User: The target is the small subunit of a phage terminase from Bacillota, possibly just one domain of it.

Target sequence: MTSAKKIKESLIKQLENKGADVDHFLSLVDDYVWYFQQEKAMQEDIKIRGHSYKTKSASGYPINKENPSVKNAIMYNKQKLAILKELGLTTENVISDDDDEL

The starting design is a 71-residue minibinder: MSEREDMEEYQRIMAGLRGELQQAFQELEQAVLEGDEEEYARVMARIKSIFQRMAAARREYMRAMEAHERS

Predicted starting complex, target first:
Amino acid sequence: MTSAKKIKESLIKQLENKGADVDHFLSLVDDYVWYFQQEKAMQEDIKIRGHSYKTKSASGYPINKENPSVKNAIMYNKQKLAILKELGLTTENVISDDDDEL
Amino acid sequence: MSEREDMEEYQRIMAGLRGELQQAFQELEQAVLEGDEEEYARVMARIKSIFQRMAAARREYMRAMEAHERS
Repeated sequence: MTSAKKIKESLIKQLENKGADVDHFLSLVDDYVWYFQQEKAMQEDIKIRGHSYKTKSASGYPINKENPSVKNAIMYNKQKLAILKELGLTTENVISDDDDEL
Repeated sequence: MSEREDMEEYQRIMAGLRGELQQAFQELEQAVLEGDEEEYARVMARIKSIFQRMAAARREYMRAMEAHERS
């Protein structure tokens, strides 16, 4: 079972346990999973390219620039957390093969 | 309107925003490769705006669904 599938099943179970109409909120569960997958992709890019990399300034100097995946991972994570907060769900029991930090 | 109409509207809005975000990330990557700092800043601002629009759409959808559950 993939991490995304395990996460989706956990969130659906939590909605069921609190008596929510799962069909009303399934789109938001899918959005959570989508943001999770995007955040994971950004973290993989950071592993490959690092938190910063060398490039050139407008003047042609070598400079270090922050990898944009760092900021974008933060933005995806904020969207995930907002969904959990709005739905009243937690990540305490969310199971992930690769990203179990949630 | 109806639950189905609200859900379909949300899904359409989010599909469009996800497409915009994918395109913006491609433009961002190109700006990084070219060292184009002005383009980088413009695309980063657009990415932020897309995330804000996603959050706004979600909030509107949540209000609609909560209203349906109360009725």

Where does it sit on the target?

Expert: Its two helices lie across a mostly helical site. The target offers nonpolar surface at Leu28, Trp34, Met75, Tyr76 and Ile83, with polar and charged groups at His24, Asp31, Arg49, Gln79 and Glu86. Every structure and outcome here is a computed prediction, presumably a reasonable guess, but never a measurement.

User: True or false: mutating the binder with p.Glu29Arg and p.Phe51Leu strengthens binding.

Expert: False; predicted binding gets far weaker. Binder Glu29 forms a salt bridge with target Arg49, and arginine replaces that pairing with two nearby positive charges. On the binder's second helix, Leu51 keeps target Met75 and Gln79 but loses Tyr76 and a backbone hydrogen bond to Gln79. Either mutation could hurt. The start remains the incumbent, the best design so far, on which each step builds.

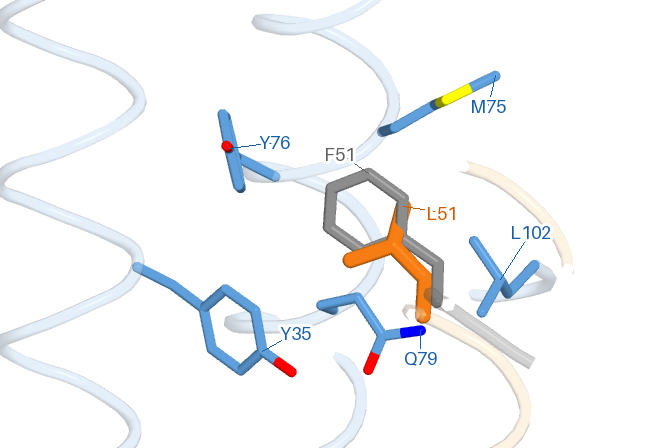
Binder p.Phe51Leu beside target Met75, Tyr76 and Gln79, with the old side chain gray, the new one orange and target residues blue. Only one of the repeated predictions is pictured each time, with dashes for its possible hydrogen bonds; the description keeps to bonds found in a majority of the models.

User: Is the variant with p.Arg18Lys and p.Lys48Leu going to bind worse?

Expert: No, it is predicted to bind better, and it becomes the incumbent. Binder Lys18 preserves arginine's salt bridge to target Asp31 and its contact with Trp34. Binder Leu48 lies against target Met75, as lysine does. Leucine plausibly suits that nonpolar neighbor better, though neither mutation is tested alone.

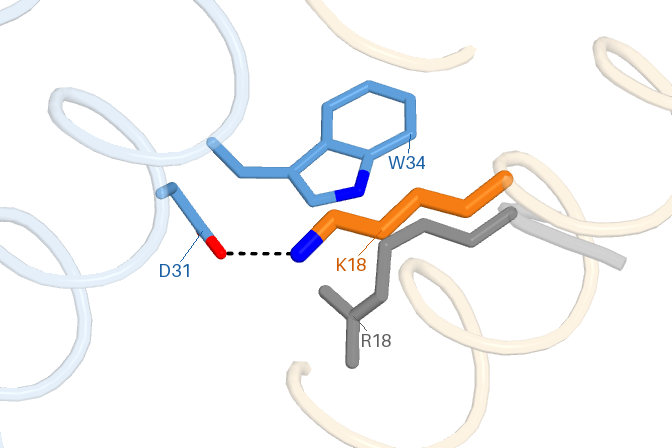
Binder p.Arg18Lys beside target Asp31 and Trp34.

User: Following p.Tyr10Asp, p.Tyr40Trp and p.Arg59Glu, how does the binder compare with the incumbent?

Expert: It is expected to bind far worse, and it cannot be placed reliably. In the incumbent, Tyr10 touches target Leu28 and hydrogen-bonds to Asp31, Tyr40 meets target Lys65, and Arg59 grazes target Glu86. The new acids might be repelled by target Asp31 and Glu86.

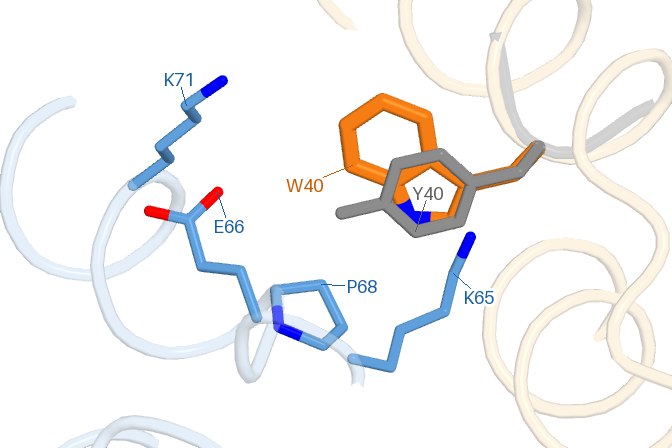
Binder p.Tyr40Trp, laid onto the earlier pose, near target Lys65, Glu66, Pro68 and Lys71.

User: True or false: p.Met44Thr, p.Phe51Met and p.Met65Gln strengthen binding.

Expert: False; modelled binding is much weaker. The shorter binder Thr44 loses target Lys71, and Met51 keeps only target Met75 of the ring's three partners. Binder Gln65 adds a hydrogen bond to target His24, apparently too little to offset the lost packing.

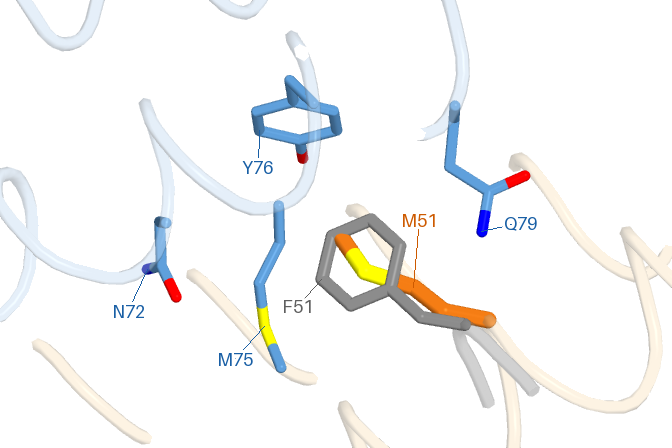
Binder p.Phe51Met beside target Met75, Tyr76 and Gln79.

User: Will p.Phe25Ile with p.Phe51Leu make binding worse?

Expert: Yes, worse in the prediction. Binder Ile25, on the first helix, retains target Asn72 and Tyr76 but loses Met42. Binder Leu51 again gives up target Tyr76 and the hydrogen bond to Gln79. The branched side chains probably fill this surface less well than the rings.

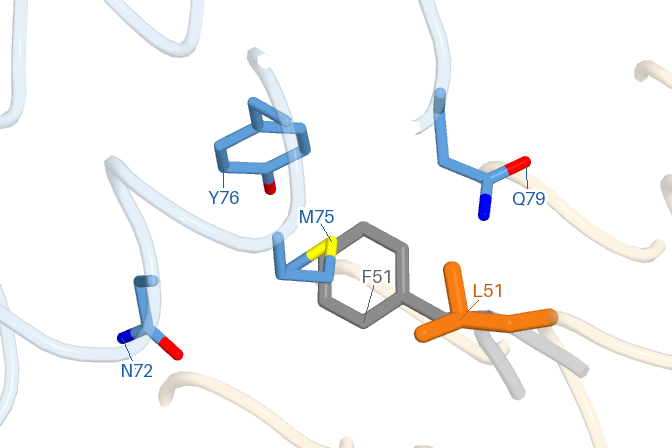
Binder p.Phe51Leu among target Asn72, Met75, Tyr76 and Gln79.

User: After p.Glu34Leu, p.Phe51Trp and p.Met65Glu, how does binding compare?

Expert: It is computed to be far worse. Binder Leu34 loses glutamate's faint contacts with target Lys56 through Ala58, while binder Glu65 still meets target His24. Binder Trp51 keeps phenylalanine's packing partners and adds target Tyr35, but lacks the hydrogen bond to Gln79. Binder Tyr40 also leaves target Lys65. A larger ring touching more residues is no guarantee of a gain.

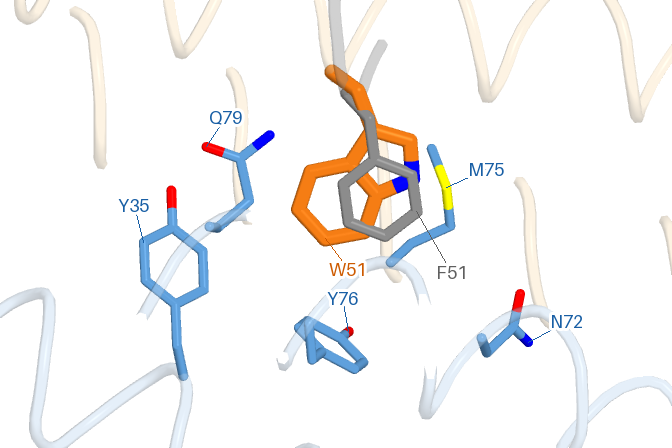
Binder p.Phe51Trp among target Tyr35, Met75, Tyr76 and Gln79.

User: True or false: p.Met7Arg, p.Glu9Arg and p.Gln22Leu strengthen binding.

Expert: True, predicted binding improves, and all three join the incumbent. Binder Leu22 rests against target Trp34, which glutamine only brushes, and covering that ring is a plausible source of the gain. Binder Arg7 trades methionine's packing against target Asp23 for light contact with Asp23 and Ser27. Position 9 has no lasting contact before or after. The credit cannot be divided.

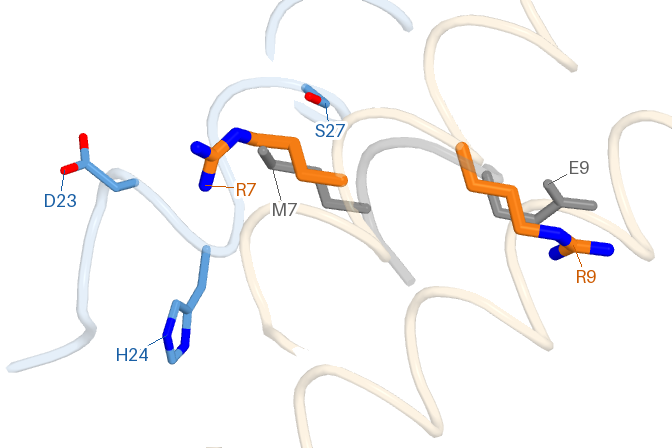
Binder p.Met7Arg and p.Glu9Arg with target Asp23, His24 and Ser27.

User: Is the variant with p.Leu21Met and p.Tyr61Trp going to bind worse?

Expert: Yes, it is expected to. Binder Leu21 spans target Trp34 and Tyr76, whereas methionine reaches only Trp34. Binder Trp61 still covers target Leu28 but loses tyrosine's hydrogen bond to the backbone of target His24, presumably for want of the hydroxyl.

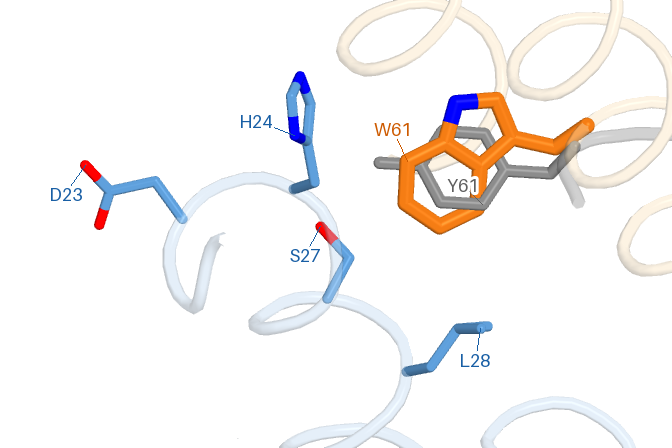
Binder p.Tyr61Trp beside target His24, Ser27 and Leu28.

User: Following p.Lys18Ala, p.Phe25Ile and p.Phe51Leu, how does the binder fare against the incumbent?

Expert: Its predicted binding is far worse, with no dependable pose. Alanine cannot make binder Lys18's salt bridge to target Asp31. The step also removes the rings facing target Met42 and Asn72 in one place and Met75 and Tyr76 in another, probably loosening several anchors at once.

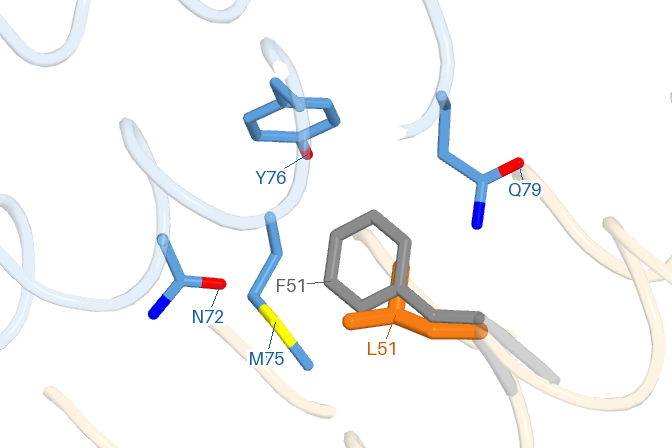
Binder p.Phe51Leu, laid onto the earlier pose, near target Met75, Tyr76 and Gln79.

User: True or false: p.Leu22Lys and p.Glu37Arg strengthen binding.

Expert: False; computed binding gets weaker. Binder Lys22 loses leucine's hold on target Trp34, and Arg37 loses glutamate's marginal contacts with target Ile63 and Lys65. This fits a preference for a nonpolar residue at 22, without isolating it.

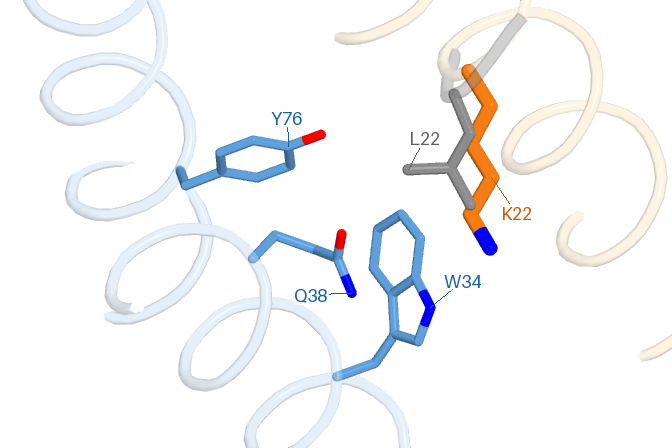
Binder p.Leu22Lys near target Trp34, Gln38 and Tyr76.

User: Will the variant with p.Arg58Tyr and p.Met62Gln bind worse?

Expert: Yes, far worse as modelled, and its placement is uncertain. In the incumbent, Arg58 lies along target Leu28 and Ile83, hydrogen-bonds to Gln79 and forms a salt bridge with Glu86. Binder Met62 nestles among target Phe25, Leu28, Glu86 and Leu87. Tyrosine lacks the charge, and glutamine is probably too polar for that largely nonpolar patch.

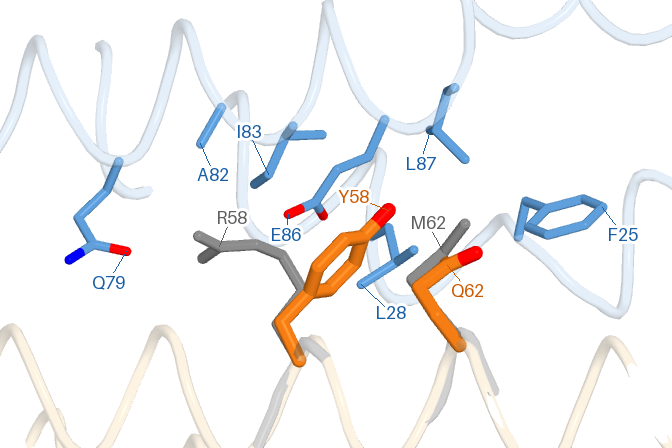
Binder p.Arg58Tyr and p.Met62Gln, laid onto the earlier pose, near target Phe25, Leu28, Gln79, Ile83 and Glu86.

User: After p.Phe25Met, p.Leu33Tyr and p.Glu37Pro, how does binding compare?

Expert: It is predicted to be comparable, so the incumbent stays. Binder Met25 keeps target Asn72 and exchanges Met42, Pro68 and Ser69 for Tyr76, suggesting that a flexible nonpolar chain can stand in here. Binder Tyr33 loses a backbone hydrogen bond to target Thr55, and binder Pro37 loses only glancing contacts, at little apparent net cost.

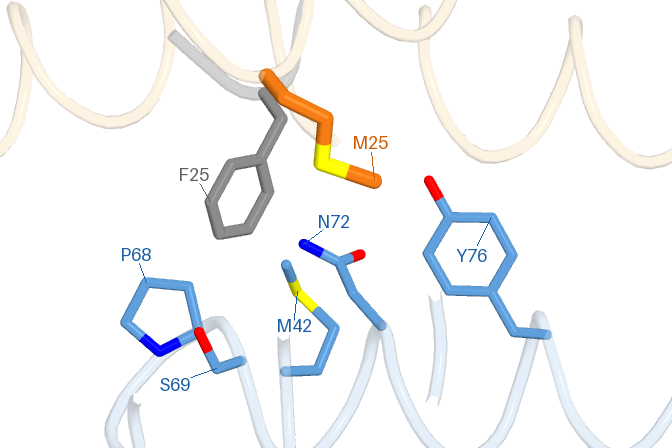
Binder p.Phe25Met among target Met42, Pro68, Ser69, Asn72 and Tyr76.

User: True or false: p.Leu33Arg and p.Phe51Tyr strengthen binding.

Expert: False; binding is expected to weaken. Binder Arg33 only skims target Thr55, without the backbone hydrogen bond. Binder Tyr51 gains a hydrogen bond to target Asn72 but loses Tyr76 and the bond to Gln79. The added hydroxyl may pull the ring out of its seat.

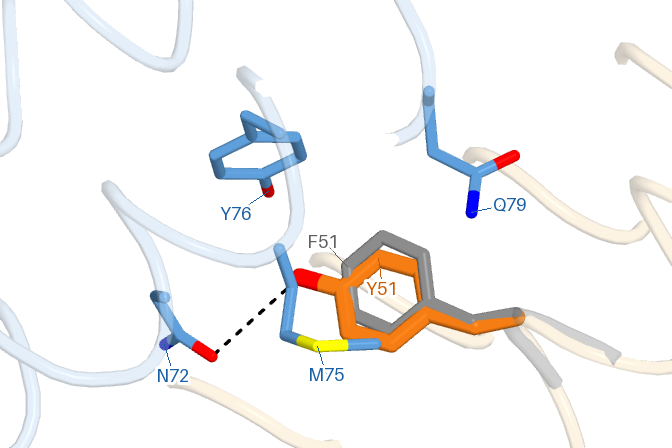
Binder p.Phe51Tyr among target Asn72, Met75, Tyr76 and Gln79.

User: Is the variant with p.Arg58Thr, p.Tyr61Leu and p.His68Ser going to bind worse?

Expert: Yes, much worse in the prediction. Binder Thr58 scarcely reaches target Leu28 and Ile83 and loses both polar links. Binder Leu61 keeps target Leu28 without the bond to His24, and binder Ser68 loses a faint touch on that histidine. Farther away, binder Leu21 and Leu22 leave target Trp34, so the disturbance seems to spread.

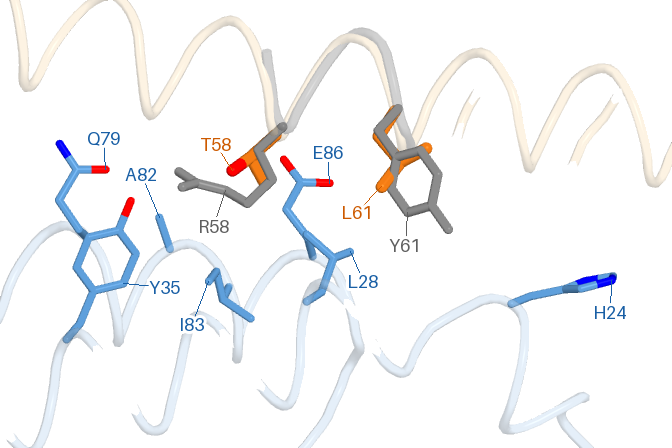
Binder p.Arg58Thr and p.Tyr61Leu near target His24, Leu28, Gln79, Ile83 and Glu86.

User: Following p.Lys18Leu and p.Phe25Ile, how does the binder compare with the incumbent?

Expert: It is modelled to bind worse, and in a different pose. Binder Leu18 meets target His51 and Val70 instead of Asp31 and Trp34, while Ile25 leaves its usual patch for target Glu39. The lost salt bridge may help set the binder's position.

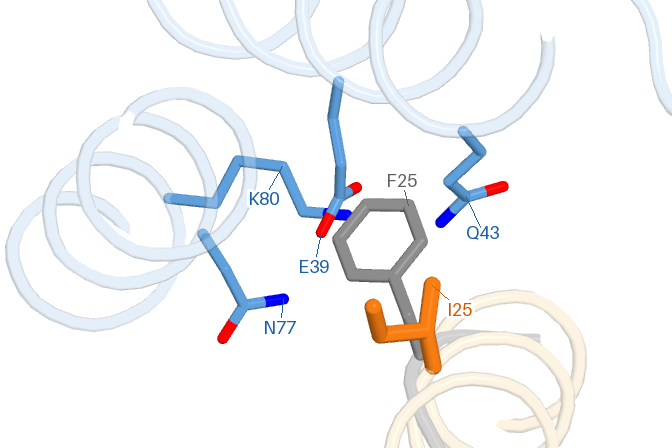
Binder p.Phe25Ile, with the old binder laid onto the new pose, near target Glu39, Gln43, Asn77 and Lys80.

User: True or false: p.Arg7Met, p.Leu21Met and p.Phe51Trp strengthen binding.

Expert: False; predicted binding drops sharply, and no trustworthy pose is available to explain why. Binder Arg7 has only light contacts to lose, but Leu21 and Phe51 both press against target Tyr76, so changing them together may upset that shared packing.

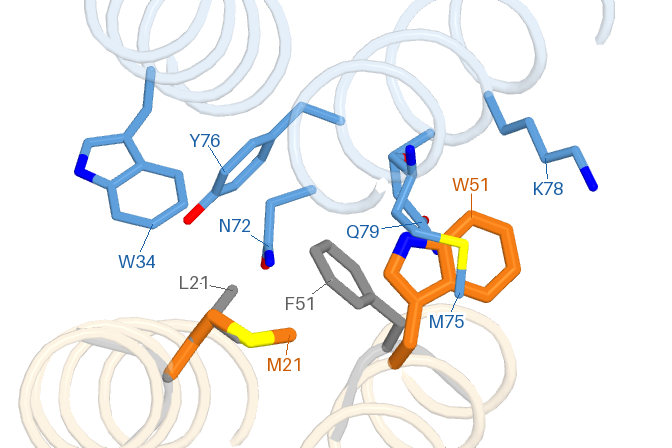
Binder p.Phe51Trp and p.Leu21Met, laid onto the earlier pose, near target Trp34, Met75, Tyr76 and Gln79.

User: Will p.Gly35Glu with p.Tyr40Ser make binding worse?

Expert: Yes, computed binding is worse. Gly35, in the binder's loop, makes a backbone-to-backbone hydrogen bond with target Lys56, whereas glutamate bonds to Thr55. Binder Ser40 loses a slight contact with target Lys65. Glycine may allow a loop shape that glutamate disfavors.

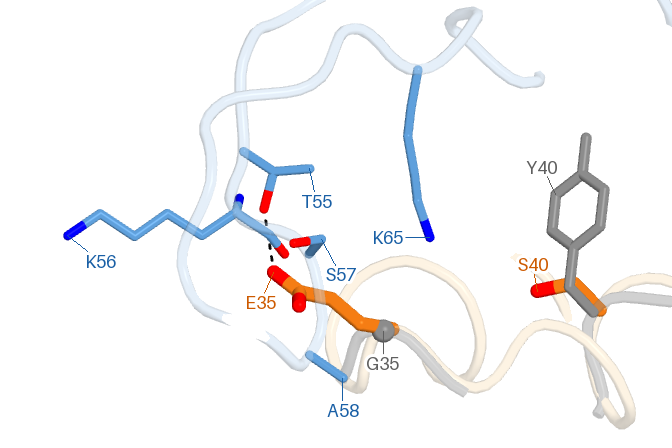
Binder p.Gly35Glu and p.Tyr40Ser near target Thr55, Lys56 and Lys65.

User: After p.Glu37Arg, p.Arg58Ala and p.Met65Thr, how does binding compare?

Expert: It is expected to be far worse. Binder Ala58 only grazes target Leu28, giving up Gln79, Ile83 and Glu86. Binder Thr65 keeps target His24 but loses target Phe25, and binder Arg37 finds no stable partner. Losing the long, charged side chain at 58 is the likeliest cause.

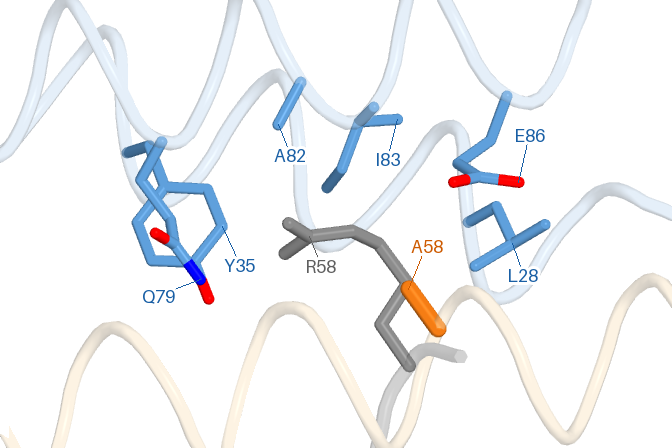
Binder p.Arg58Ala near target Leu28, Gln79, Ile83 and Glu86.

User: Which design is best overall?

Expert: The incumbent carrying p.Met7Arg, p.Glu9Arg, p.Arg18Lys, p.Gln22Leu and p.Lys48Leu, which is predicted to bind far better than the start.

Its sequence is: MSEREDRERYQRIMAGLKGELLQAFQELEQAVLEGDEEEYARVMARILSIFQRMAAARREYMRAMEAHERS

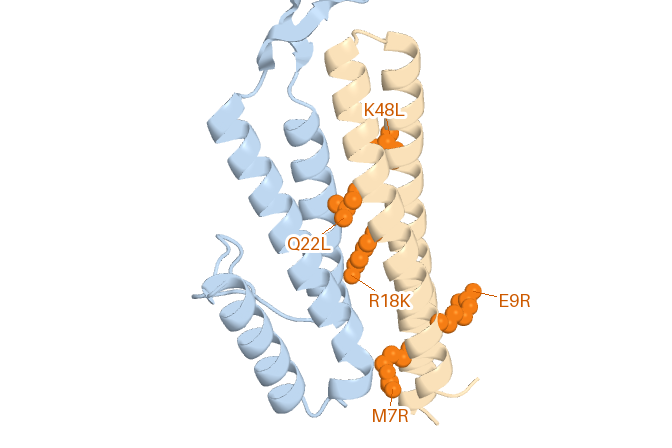
The whole final complex, with the target pale blue, the binder pale orange and side chains that differ from the start as orange spheres.

User: What does this target want from a binder?

Expert: Every step combines mutations, so preferences at single positions are inferences. The predictions favor a nonpolar center: binder Leu21 and Leu22 against target Trp34, Leu48 against target Met75, and Phe51 against target Met75, Tyr76 and Gln79. Binder position 25 suits phenylalanine and seems to tolerate methionine, while Met62 and Met65 cover the area around target Phe25.

Around that center, they favor matched polar partners. These are binder Tyr10 and a positive residue at 18 for target Asp31, Glu29 for target Arg49, Arg58 for target Gln79 and Glu86, and Tyr61 for the backbone of target His24. Binder Gly35 pairs the loop with target Lys56.

They argue against placing like charges together, putting lysine at 22 or isoleucine at 25, and replacing Arg58 or Phe51. Every variant with leucine, methionine, tryptophan or tyrosine at binder position 51 is predicted to bind worse, even when the newcomer makes a contact that phenylalanine does not.